Antibody Fv swaps against dTDP-4-dehydrorhamnose 3,5-epimerase

The target is dTDP-4-dehydrorhamnose 3,5-epimerase from the PVC group: MNIDGVKVKELKVIPDERGKLFEILRRDDEMFTGFGQAYITTCKPGVIKAWHHHKHQTDNFCPLNGKTQVGLYDAREDSPTCGTSMSLEVDPAAQPILIQIPPGVLHGMTPLEDSEVMLLNIPTNTYNYDSPDEFREPFDKFPDFEWKTPVGLTPVQG

The starting Fv, with each chain numbered sequentially, is: VH: EVQLVESGGGLVQPGGSLKLSCAASGFTSSDTSVNWVRQAPGKGLEWVARILSKKYNYDTYYADSVKDRFTISRDDSKNTAYLQMNNLKTEDTAVYYCARPGSGVFFNFEYWGQGTLVTVSS VL: QTVVTQEPSLTVSPGGTVTLTCGSSTGAVTTGHQANWVQQKPGQAPRGLIGSPGNKASGTPARFSGSLLGGKAALTLSGVQPEDEAEYYCLLRYGGYYVFGGGTKLTVL

All structures and binding effects here come from predicting and scoring complexes, not from measurement.

Trial 1 makes the heavy-chain swap S33N in CDR-H1 and is predicted to bind worse than the starting design. The serine hydrogen bonds to target E77 through its side chain, and to target E77 and D78 through its backbone. Asparagine may offer the wrong geometry for those bonds, but the variant cannot be placed reliably on the target, so that is only a guess.

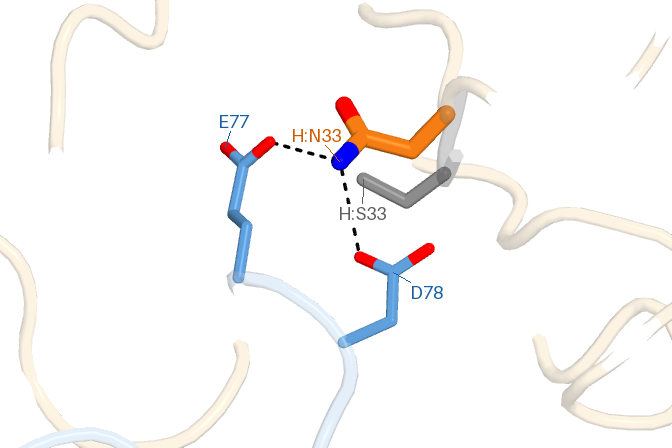
Heavy-chain S33N beside target E77 and D78, with the old side chain gray, the new one orange and target residues blue. Throughout, dashed lines are the polar contacts of just the one model drawn; the discussion ignores those that don't recur across predictions.

Trial 2, heavy-chain Y56M in CDR-H2, is far inferior by the score. The tyrosine lies against target loop residues D78, S79 and P80. A flexible methionine probably cannot replace that broad, flat surface, though there is no dependable model of this complex to check. The starting design remains the running best.

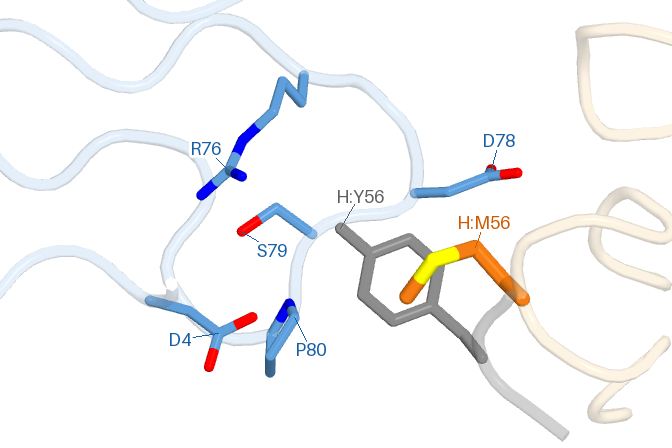
Heavy-chain Y56M with target D4, R76, D78, S79 and P80.

In trial 3, light-chain P53G in CDR-L2 is predicted to boost binding greatly. Proline rests against target K141, whereas glycine hydrogen bonds to it through the backbone. Heavy-chain F106 also gains packing against target L106, E137 and K141, while some heavy-chain polar contacts with target E77 and D78 drop out. Removing the rigid ring may let the Fv settle so that this phenylalanine fits more snugly. The variant becomes the running best.

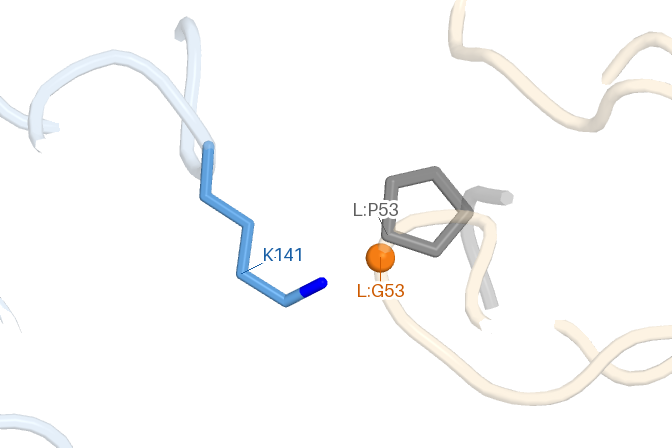
Light-chain P53G next to target K141.

Trial 4 pairs heavy-chain L52A in CDR-H2 with heavy-chain G102T in CDR-H3, and it is superior by the score. The leucine packs against target D78, which alanine only grazes, and neither residue at heavy-chain 102 has a lasting target contact. The gains lie elsewhere: target D78 picks up a salt bridge from heavy-chain R50 and a backbone hydrogen bond from heavy-chain S53, and heavy-chain F106 bonds backbone to backbone with target A75. These may outweigh the losses, which include heavy-chain V105 against target A75. Neither swap can be credited alone, and both are carried forward.

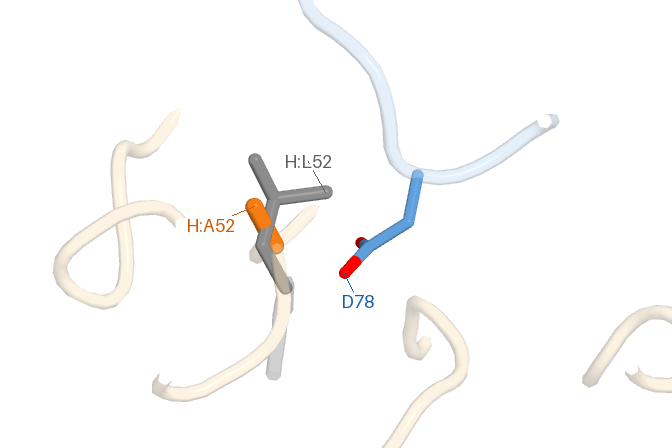
Heavy-chain L52A next to target D78.

Trial 5 combines light-chain G32A in CDR-L1 and light-chain Y98L in CDR-L3, and is predicted to bind worse than the running best. Alanine, much like glycine, only brushes target Y73, C82 and G83. The clearer change is that the tyrosine hydrogen bonds to target E77, while leucine has no hydroxyl to offer and loses touch with the target. That is the likelier cost, although the pairing leaves it uncertain.

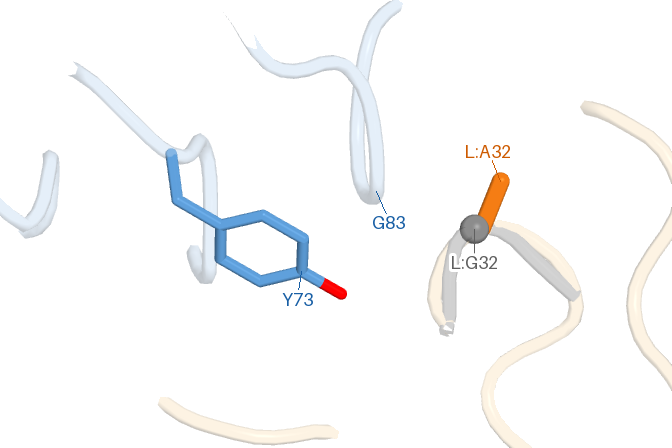
Light-chain G32A with target Y73 and G83.

With heavy-chain S33R and heavy-chain F107Y in CDR-H3, trial 6 comes out about level by the score. Arginine replaces the serine's hydrogen bond to target E77 with a salt bridge and leans on target D78, but heavy-chain R50 loses its own bridge to that aspartate. Either aromatic ring at heavy-chain 107 packs against target E77. The new charge pair may simply offset the lost one, and neither swap is kept.

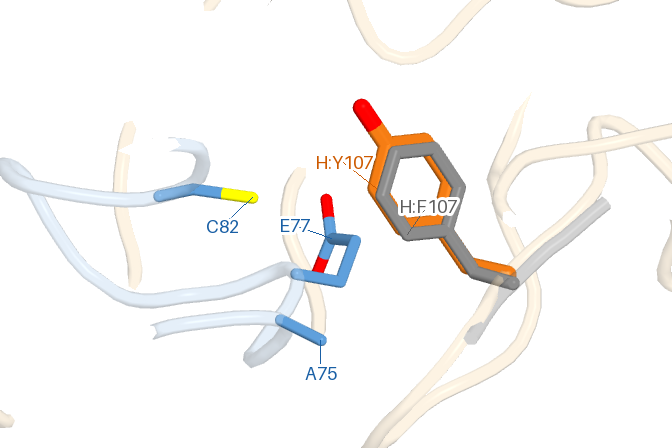
Heavy-chain F107Y with target A75, E77 and C82.

Trial 7 introduces light-chain G32D along with the reversion light-chain G53P, and is predicted to diminish binding sharply. Proline keeps the backbone hydrogen bond to target K141 and packs against it again, so the local contacts explain little. Still, trial 3 shows how strongly glycine is preferred there. The aspartate only skims target C82, G83 and T84, and its charge may be a further burden near an acidic surface.

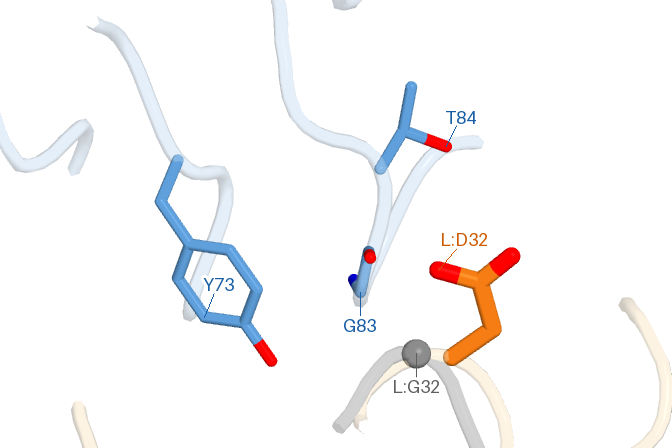
Light-chain G32D with target Y73, G83 and T84.

Trial 8, heavy-chain G104E in CDR-H3 plus light-chain G32R, is predicted to bind far worse. Both glycines make only glancing contact. The glutamate adds a bond between its backbone and that of target E77, and the arginine reaches target M1 and G83. However, heavy-chain R50 loses its hydrogen bond and salt bridge to target E77, and heavy-chain Y56 loses a hydrogen bond to target D4. The larger residues seem to make their new contacts at the expense of more useful ones.

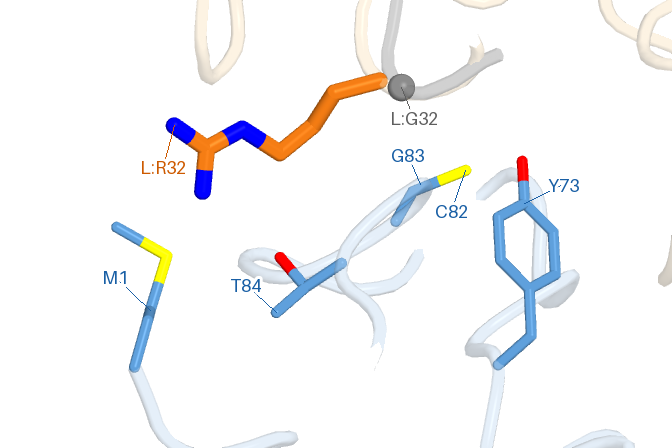
Light-chain G32R with target M1, Y73, C82, G83 and T84.

In trial 9, heavy-chain S53T in CDR-H2 and light-chain G96M in CDR-L3 together are predicted to bind better. Threonine gives up the serine's hydrogen bonds to target D78, and the heavy-chain R50 bridge to that residue goes too. In return, methionine packs against target P80 where glycine had no stable contact, and heavy-chain Y56 settles against target D4. Added packing plausibly outweighs polar bonds that must compete with water, though the swaps are not tested separately. Both join the running best.

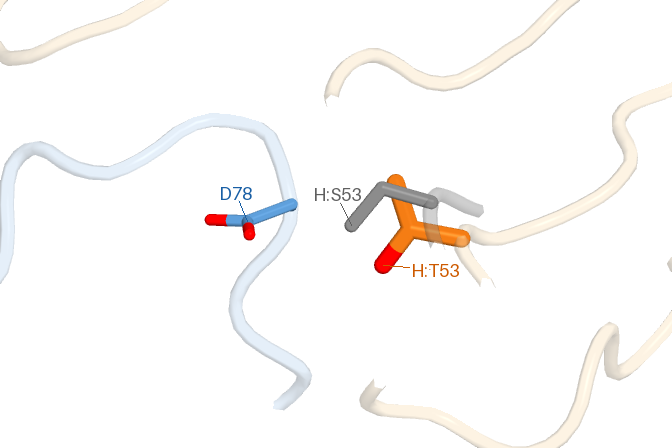
Heavy-chain S53T next to target D78.

Trial 10 is heavy-chain F107P, which leaves predicted binding essentially unchanged. Proline sits against target E77 and C82 just as phenylalanine does, suggesting that this spot needs some packing surface but not necessarily an aromatic ring. The running best keeps its phenylalanine.

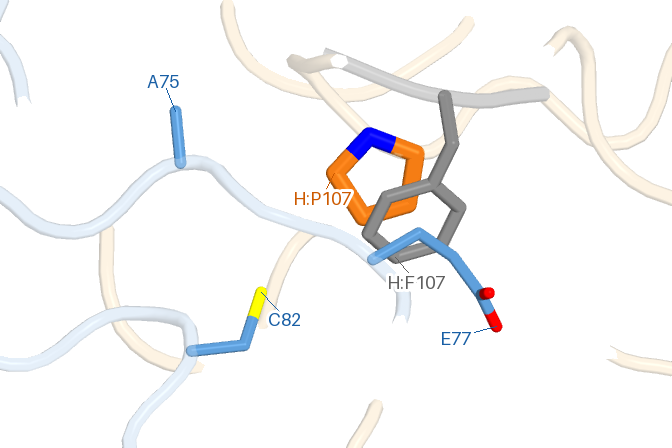
Heavy-chain F107P with target A75, E77 and C82.

Light-chain T31R in CDR-L1, the swap in trial 11, is inferior by the score. Threonine fits against target Y73, F142 and D144, bonding to Y73 and D144 through its backbone and to D144 through its hydroxyl. Arginine keeps the backbone bond to target Y73 and the packing on F142, but loses D144 altogether. An opposite charge looks attractive next to an aspartate, yet no salt bridge forms, probably because the side chain is too long for this site.

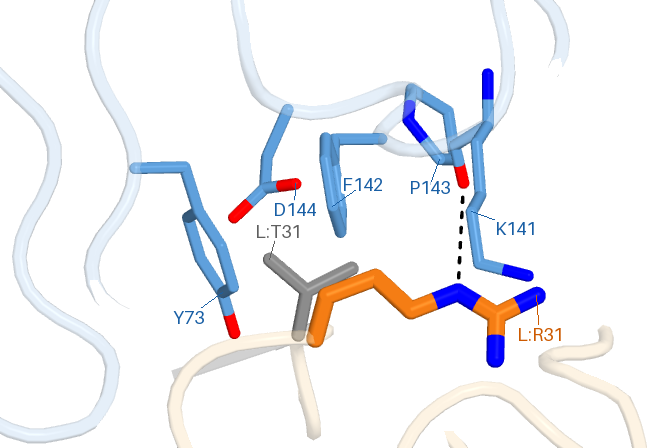
Light-chain T31R with target Y73, K141, F142, P143 and D144.

Trial 12 makes the light-chain swap R93G in CDR-L3 and is predicted to diminish binding. This arginine forms a salt bridge with target E77, hydrogen bonds to the backbone of target E77 and S79, and lies against target C82. Glycine does none of that. The hydrogen bonds from light-chain Q34 to target Y73 and from light-chain Y98 to target E77 also disappear, so the arginine may help position its neighbours.

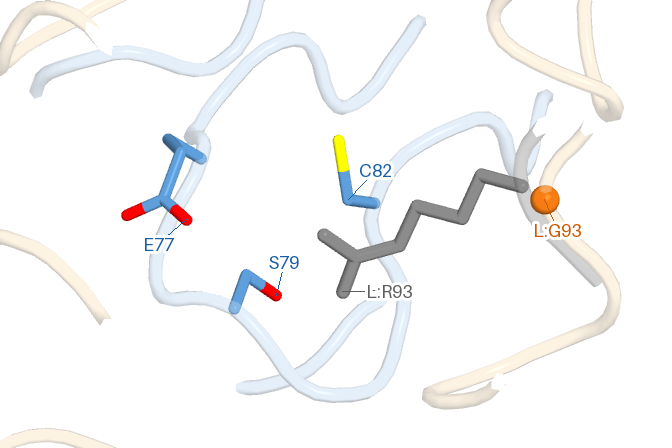
Light-chain R93G with target E77, S79 and C82.

Trial 13 combines heavy-chain K55D and Y56A in CDR-H2, and the result is predicted to bind worse. Aspartate removes a positive charge that sits close to target R76, but makes no contact of its own. Alanine loses the tyrosine's hydrogen bond to target D4 and its packing across target D4, D78, S79 and P80. Heavy-chain F106 also lets go of target A75. Renewed bonds from heavy-chain R50 and T53 to target D78 do not compensate. Given trial 2, the missing ring is the main suspect.

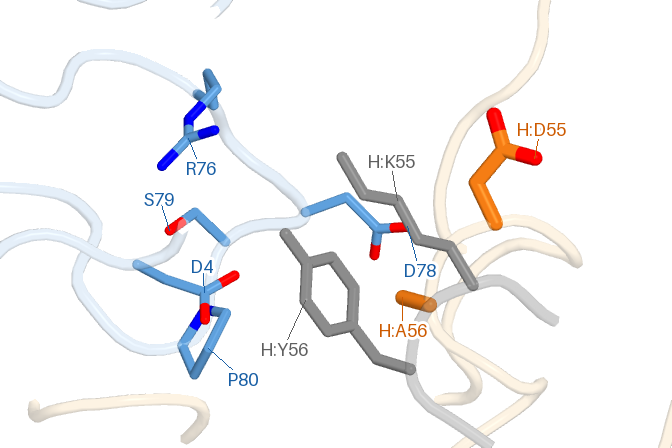
Heavy-chain Y56A and K55D with target D4, R76, D78, S79 and P80.

In trial 14, heavy-chain P101N in CDR-H3 with light-chain G32T is inferior by the score. Threonine makes firmer contact with target G83, but asparagine hardly reaches target E77, which the proline packs against. Heavy-chain R50 trades its salt bridge from target E77 to D78, and heavy-chain Y56 parts from target D4. A looser hold on target E77 is a plausible cause, as in trial 8.

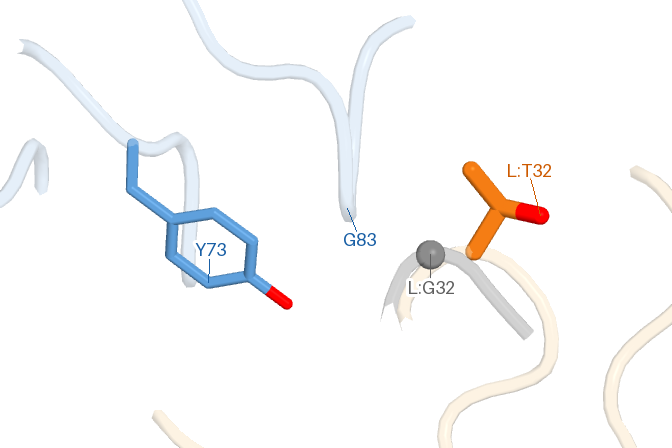
Light-chain G32T with target Y73 and G83.

Trial 15 joins heavy-chain Y56D to light-chain T31K and is predicted to bind far worse. No trustworthy pose emerges, so the new contacts are unknown. Aspartate would put a negative charge where the tyrosine meets acidic target D4 and D78, and lysine may fit against target D144 as poorly as arginine does in trial 11.

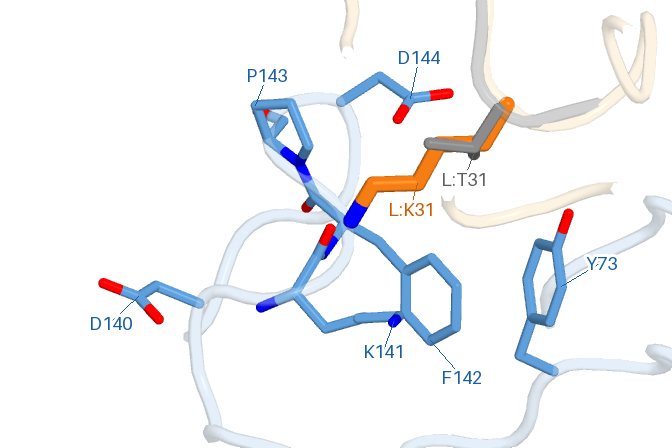
Light-chain T31K, laid onto the earlier design's pose, with target Y73 and D140 through D144.

Trial 16, heavy-chain F106Y in CDR-H3 with light-chain T31Y, is predicted to diminish binding. The heavy-chain tyrosine keeps the backbone bond to target A75 but loses the phenylalanine's packing against target L106 and K141, perhaps because its hydroxyl suits that partly nonpolar site poorly. The light-chain tyrosine lies along target K141, F142 and P143 and gives up the bonds to target D144. Either swap could be responsible.

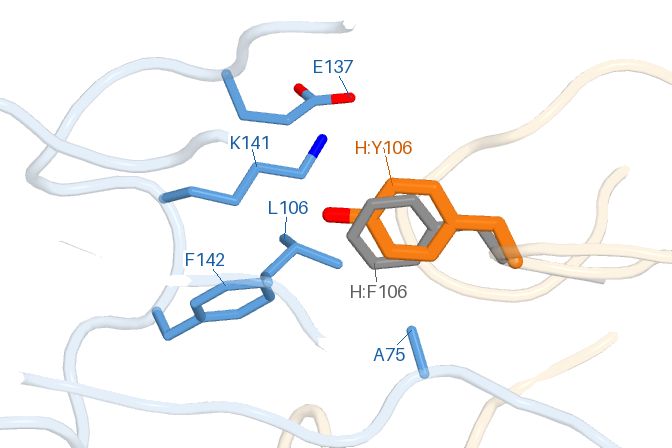
Heavy-chain F106Y with target A75, L106, E137, K141 and F142.

The overall best is the design from trial 9, carrying heavy-chain L52A, S53T and G102T with light-chain P53G and G96M. Its interface is modelled with confidence, and it is predicted to bind far better than the start. Its sequence is: VH: EVQLVESGGGLVQPGGSLKLSCAASGFTSSDTSVNWVRQAPGKGLEWVARIATKKYNYDTYYADSVKDRFTISRDDSKNTAYLQMNNLKTEDTAVYYCARPTSGVFFNFEYWGQGTLVTVSS VL: QTVVTQEPSLTVSPGGTVTLTCGSSTGAVTTGHQANWVQQKPGQAPRGLIGSGGNKASGTPARFSGSLLGGKAALTLSGVQPEDEAEYYCLLRYGMYYVFGGGTKLTVL

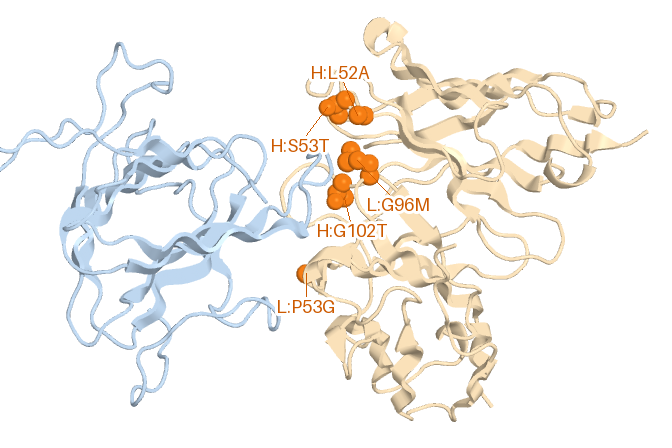
The whole final complex, with the target pale blue, the binder pale orange and side chains that differ from the start as orange spheres.

The predictions favor a binder that surrounds target E77 with positive charges and hydrogen bond donors: arginines at heavy-chain 50 and light-chain 93, and hydroxyls from heavy-chain S33 and light-chain Y98, with heavy-chain P101 packed alongside. Polar bonds to target D78 appear more expendable. They also favor tyrosine at heavy-chain 56, spanning target D4 and D78 through P80, phenylalanine at heavy-chain 106 among target A75, L106 and F142, and a short, hydroxyl-bearing threonine at light-chain 31 for target D144.

Glycine at light-chain 53, beside target K141, is the one gain traced to a single swap. Methionine at light-chain 96 looks useful against target P80, although it arrives with a partner, and heavy-chain 107 accepts different rings.

The modelled results argue against long or bulky residues at light-chain 31, asparagine at heavy-chain 33, and removing the heavy-chain 56 ring or the light-chain 93 arginine. Glycine is also the safer choice at light-chain 32, where every replacement is inferior by the score, though always in company with another swap.